Student: A tryptophan near the end of the target's chain meets two of the binder's phenylalanines. The target is an HTH-type transcriptional regulator from Syntrophomonas, and its partner is a 73-residue minibinder.

Target: MEQERLLQARDIMVDAFGRVYAMFGMPEVVGRIYGLLFFSEQPLGLEDIASELEVSKATVSIHIRFLEGMKNVRKVWVKGSRRDYYEAERNTGKIMTEHLQSSFINEREITLEAAGRSREVLNDLRQSSDPAILQQTSLFGQYLDNLEEDYEWSLQFFKQMVEAWDKRQNR

Starting binder: MTNKQRVEQAIREGREDVAANPGLPPAQRRFLERNLERVVQLAAFFDDDDDFGREQLRLQIDRVDFLRSRARQ

Predicted starting complex, target first:
Amino acid sequence: MEQERLLQARDIMVDAFGRVYAMFGMPEVVGRIYGLLFFSEQPLGLEDIASELEVSKATVSIHIRFLEGMKNVRKVWVKGSRRDYYEAERNTGKIMTEHLQSSFINEREITLEAAGRSREVLNDLRQSSDPAILQQTSLFGQYLDNLEEDYEWSLQFFKQMVEAWDKRQNR
Amino acid sequence: MTNKQRVEQAIREGREDVAANPGLPPAQRRFLERNLERVVQLAAFFDDDDDFGREQLRLQIDRVDFLRSRARQ
Repeated sequence: MEQERLLQARDIMVDAFGRVYAMFGMPEVVGRIYGLLFFSEQPLGLEDIASELEVSKATVSIHIRFLEGMKNVRKVWVKGSRRDYYEAERNTGKIMTEHLQSSFINEREITLEAAGRSREVLNDLRQSSDPAILQQTSLFGQYLDNLEEDYEWSLQFFKQMVEAWDKRQNR
Repeated sequence: MTNKQRVEQAIREGREDVAANPGLPPAQRRFLERNLERVVQLAAFFDDDDDFGREQLRLQIDRVDFLRSRARQ
């Protein structure tokens, strides 16, 4: 009746969040767990989530740690229970901002690590007696310098955005 | 013109700037393209209905202006 219609509305959104998270390269079940928690009046435990989504508790346990690490969900204390319960962060703009910041930080770390190894090779080539090699070594060094600057500026930008969300939330 | 419309226009122009510069090193081209796409994704969550949304969109405009300045070098 009306309760079944409420569950229908929830399940439409659980399916949609599954597809949204899949667009970002995550397993669909991750988005389904988030959607279920988003539309739950109370925090849910792993067994509750597993039952509602018809997946194993082990599956829920693996993926909810991922959601917790991304701050899409948070662990909450439920009076009278020692089990872990979870609730969704419902500010989706904040979630997206933090997700894109984390993706950028990972990209930056990979790129800067590679840039360091590349610069070591360039340093060895600075001893070359070939003027064409020396010129290209200097040019590649400039490319690495510019890339490092671009990542640093962009990192500060993401920090400003997340800080603005944190301040809004604490009001 | 709304800040949402300004961001969308700036993204299109920024993508044109990147495409128009064949001298961009491949890694820098990928950086610019990925960060323009990140602007697209973030802008979808803001609108001009309140001051917070307008300011977030303004930050995206500033970011695209930076990316465009790098694309033109």

Tutor: That tryptophan, Trp165, belongs to a helical surface facing the binder's second and third helices. All structures and outcomes here are computed, so experiments might disagree. Each step edits the incumbent, the best design so far.

Student: True or false: A10G strengthens binding to the target.

Tutor: True, predicted binding improves, and A10G is kept. Neither alanine nor glycine makes steady target contact from this spot in the binder's first helix. Elsewhere, binder Asp50 loses its salt bridge to target Arg168, so the contacts don't explain the gain.

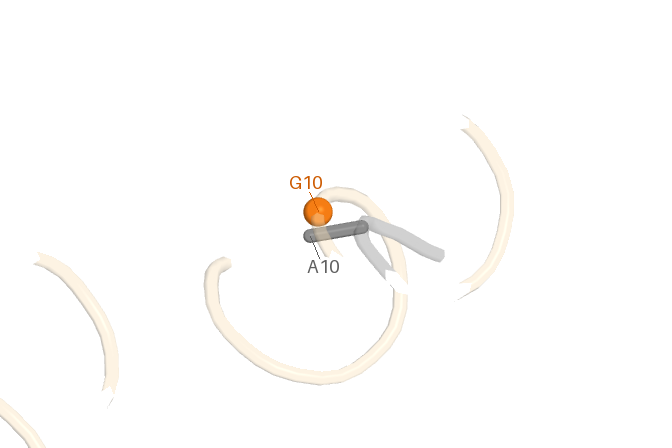
A10G, with the old side chain gray and the new residue orange; target residues, otherwise blue, are too distant to appear. The close-ups each come from a single predicted structure, whose polar contacts are dashed; only those that persist from model to model count as bonds in the text.

Student: True or false: Q56E would boost the binder's affinity.

Tutor: False; predicted affinity drops sharply. Gln56, on the binder's third helix, grazes target Met161, Ala164 and Trp165, while the glutamate variant cannot be placed reliably. A charge is probably costly beside this nonpolar patch.

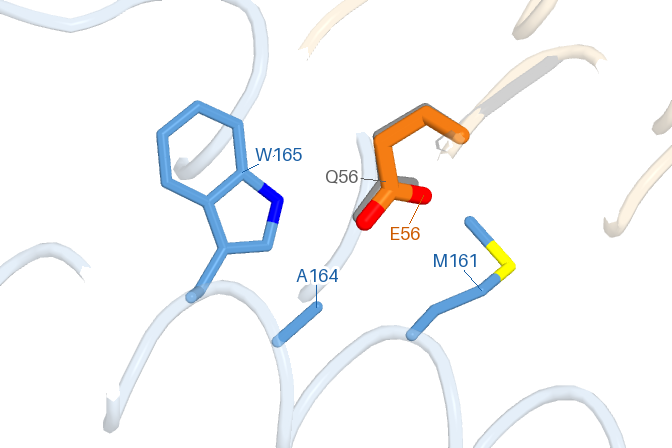
Q56E beside target Met161, Ala164 and Trp165.

Student: Does the R34S variant hold on more tightly?

Tutor: Seemingly not; its modelled grip loosens. Arg34, on the binder's second helix, lies against target Glu107 and forms a salt bridge with it. Short, neutral serine only brushes that glutamate, so the lost charge pairing is the likely cost.

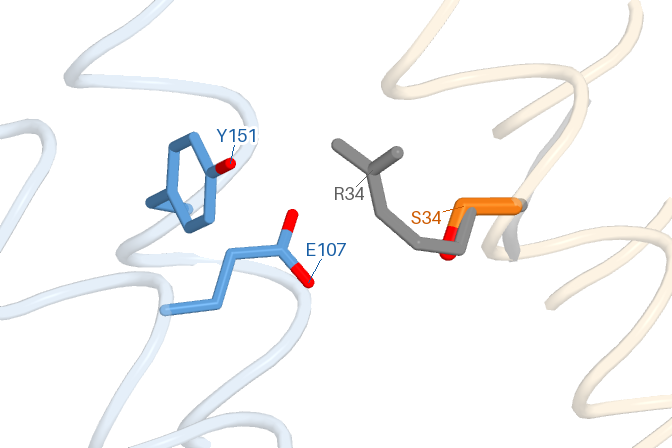
R34S with target Glu107 and Tyr151.

Student: Does Q56A weaken or strengthen binding?

Tutor: Weakens, by prediction. Alanine does settle against target Met161, as does binder Phe46, but glutamine's light contacts with Ala164 and Trp165 disappear. Binder Arg70 also loses a hydrogen bond to the backbone of target Asn146. Alanine may be too small to cover the patch.

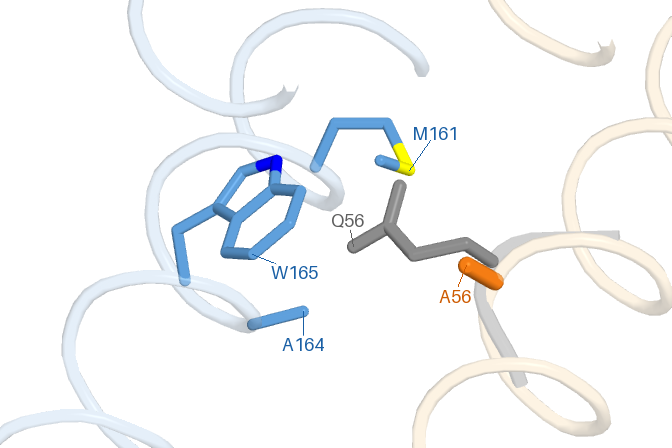
Q56A near target Met161, Ala164 and Trp165.

Student: How would L42M change the interaction?

Tutor: It would be expected to weaken it. From the binder's second helix, both side chains nestle among target Met96, Thr97, Leu100 and Met161. The unchanged partners offer no explanation, though flexible methionine may cost more to hold still than branched leucine.

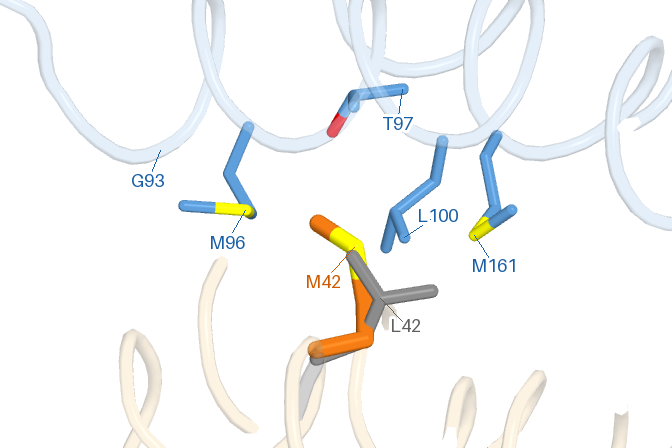
L42M among target Gly93, Met96, Thr97, Leu100 and Met161.

Student: True or false: R70N strengthens binding.

Tutor: False; predicted binding gets much weaker. Arg70, on the binder's third helix, forms salt bridges with target Glu149 and Asp150 and a hydrogen bond to the Asn146 backbone. With asparagine, no dependable arrangement emerges. It presumably lacks the reach and charge this acidic patch favors.

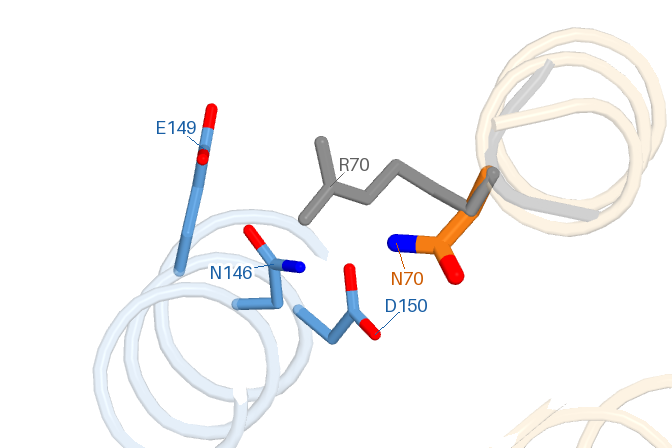
R70N beside target Asn146, Glu149 and Asp150.

Student: True or false: F66W would raise affinity.

Tutor: False; computed affinity goes down. Phe66, on the binder's third helix, rests against target Trp153 and Phe157. Tryptophan keeps both and adds Asp150, but binder Arg70 stops packing against that aspartate. The larger ring may crowd a useful neighbor.

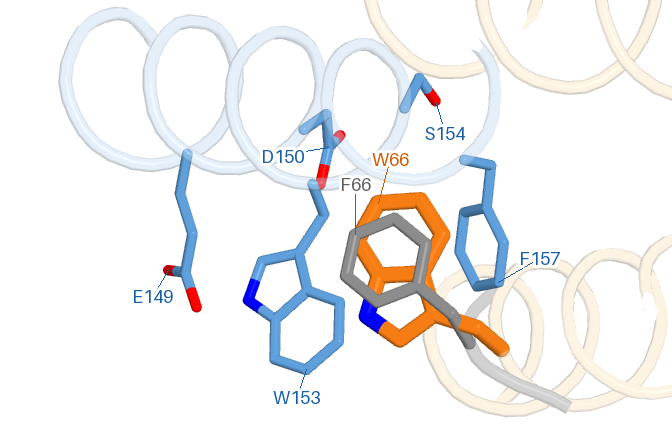
F66W with target Glu149, Asp150, Trp153, Ser154 and Phe157.

Student: Does the D62N variant grip the target more tightly?

Tutor: Seemingly not; its predicted hold loosens greatly. Asp62, on the binder's third helix, touches target Phe157, whereas the variant's placement is uncertain. That contact hardly explains such a loss. Since the shapes are similar, perhaps the charge helps organize the binder's nearby arginines.

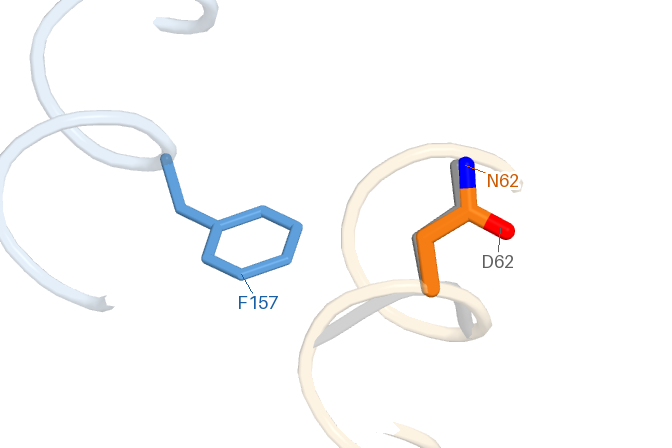
D62N next to target Phe157.

Student: Does L42F weaken or strengthen binding?

Tutor: Weakens, and severely, in the prediction. Leucine's fit among target Met96, Thr97, Leu100 and Met161 gives way to an unreliable complex. The ring is probably too bulky, and with methionine also losing, this pocket seems to select for shape as well as greasiness.

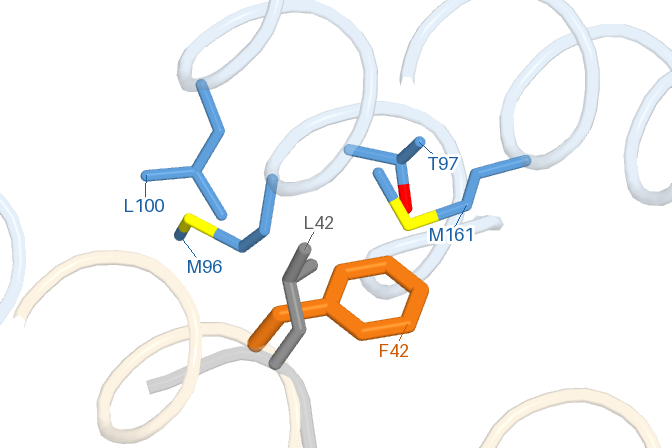
L42F among target Met96, Thr97, Leu100 and Met161.

Student: How would Q56M change the interaction?

Tutor: It is predicted to strengthen it, so Q56M joins A10G in the incumbent. Where glutamine only skims the surface, methionine presses against target Met161 and Trp165. A long, nonpolar side chain apparently suits this patch, which also fits the losses with charged glutamate and short alanine.

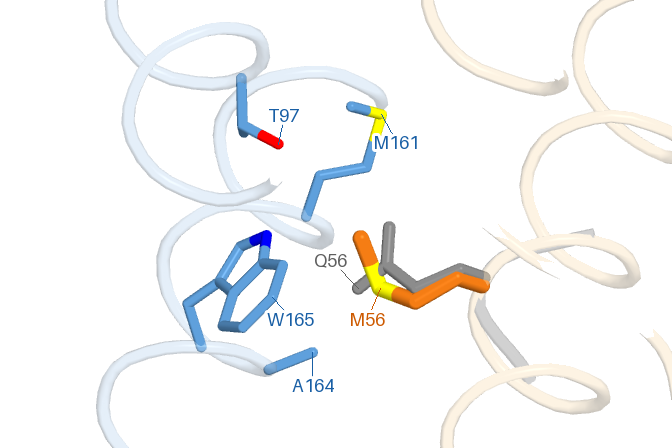
Q56M with target Thr97, Met161, Ala164 and Trp165.

Student: True or false: R38A strengthens binding.

Tutor: False; modelled binding gets weaker. Arg38, on the binder's second helix, hydrogen-bonds to target Ser103, pairs with Glu107 and lies along Phe104 and Phe158. Alanine contacts only Leu100, which binder Gln41 releases. Binder Asn35 gains packing with target Phe104 and a hydrogen bond to Ser154, apparently too little to replace arginine's mix of polar and nonpolar contacts.

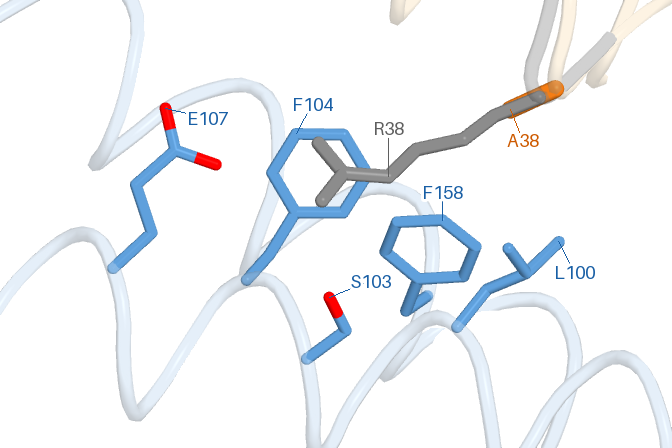
R38A near target Leu100, Ser103, Phe104, Glu107 and Phe158.

Student: True or false: R70N would boost affinity now that the binder carries Met56.

Tutor: False; predicted affinity again falls steeply. The incumbent's Arg70 still engages target Asn146, Glu149 and Asp150, and the variant has no trustworthy placement. Better packing elsewhere does not seem to make those links dispensable.

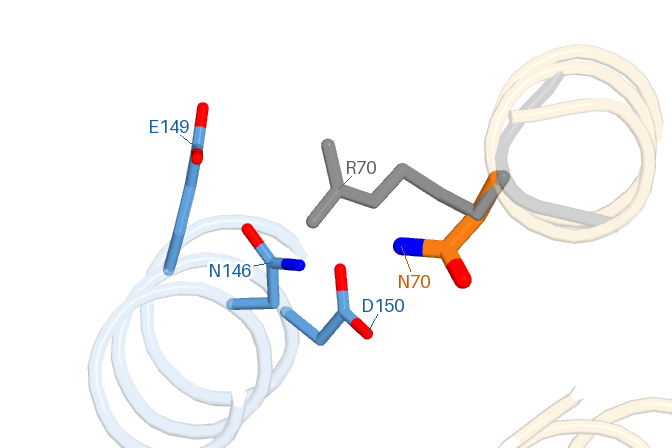
R70N with target Asn146, Glu149 and Asp150.

Student: Does the F46S variant hold on more tightly?

Tutor: Seemingly not; its computed grip stays similar, and the incumbent stands. Phe46, in a binder loop, leans on target Trp165, while serine finds no lasting partner. Binder Phe31 gains contact with target Phe104, which may compensate, or the loop contact may simply contribute little.

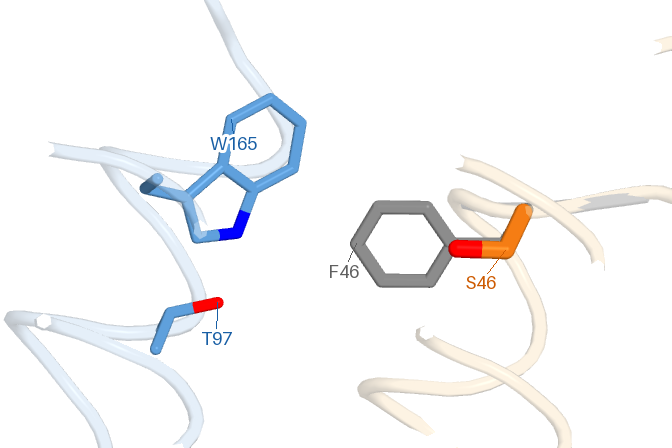
F46S near target Thr97 and Trp165.

Student: Does N35I weaken or strengthen binding?

Tutor: Weakens, by a large predicted margin. Asn35, on the binder's second helix, lightly touches target Phe104 and Phe158, yet the isoleucine variant finds no convincing way to dock. Those faint contacts leave the cause unclear; perhaps branching near the backbone fits poorly here.

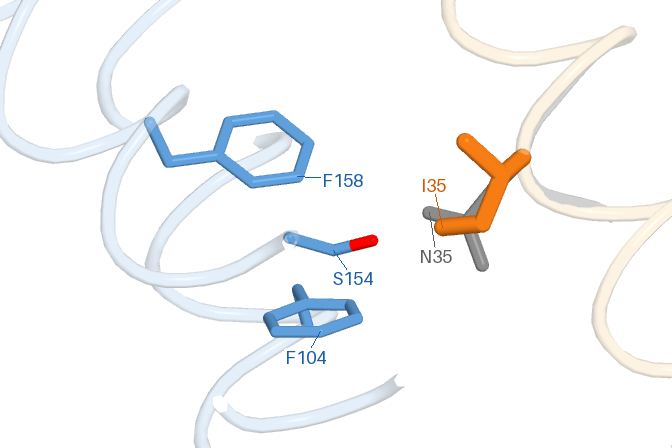
N35I beside target Phe104, Ser154 and Phe158.

Student: How would R63Q change the interaction?

Tutor: It would be expected to strengthen it, and R63Q is kept. Arg63, on the binder's third helix, lies against target Phe157 and Phe158 without a salt bridge to the target. Glutamine keeps Phe157, trades Phe158 for Trp153 and hydrogen-bonds to Ser154. Binder Phe31 and Asn35 also pick up target Phe104. A neutral amide plausibly suits these aromatic surroundings better than a charge.

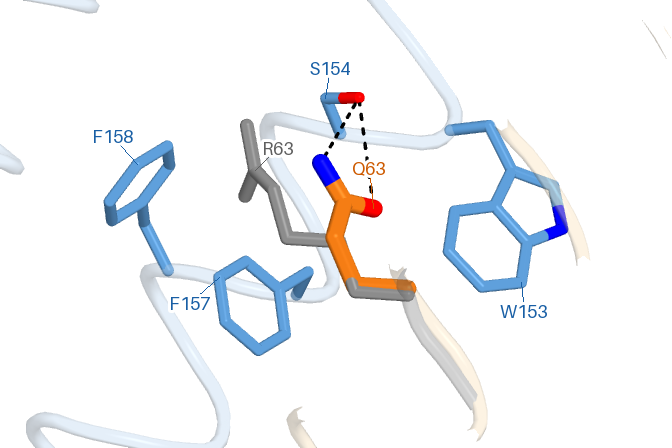
R63Q among target Trp153, Ser154, Phe157 and Phe158.

Student: Which design comes out best overall?

Tutor: The one carrying A10G/Q56M/R63Q. Its predicted binding is far better than the starting binder's, and its interface is modelled with confidence.

Final binder: MTNKQRVEQGIREGREDVAANPGLPPAQRRFLERNLERVVQLAAFFDDDDDFGREMLRLQIDQVDFLRSRARQ

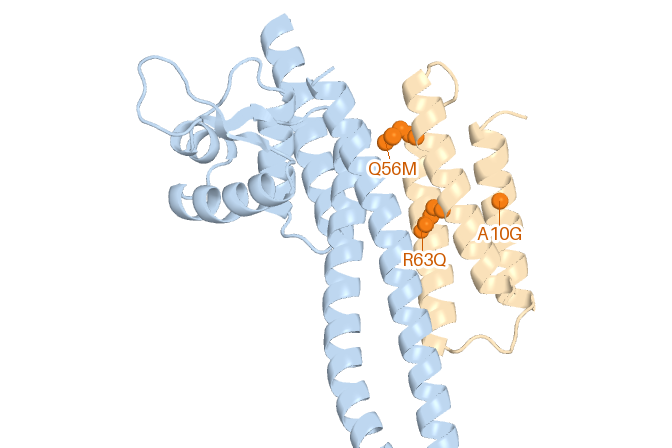
The whole final complex, with the target pale blue, the binder pale orange and A10G/Q56M/R63Q as orange spheres.

Student: So what does this target want from a binder?

Tutor: The predictions favor a closely fitted nonpolar center. That means binder Leu42 against target Leu100 and Met161, and long, uncharged Met56 against Met161 and Trp165. Nearby, they favor neutral Gln63 on the binder bonding to target Ser154, and binder Phe66 against target Trp153. The acidic patches call for arginines: binder Arg34 and Arg38 for target Glu107, and binder Arg70 for target Glu149 and Asp150.

The binder's Phe31, Phe45 and Phe52 add aromatic contacts that no step tests, Phe46 appears replaceable, and Gly10 is favored for unclear reasons. The predictions argue against shortening those three arginines, putting glutamate or alanine at binder position 56, swapping Leu42 for methionine or phenylalanine, enlarging Phe66, neutralizing Asp62 or replacing Asn35 with isoleucine.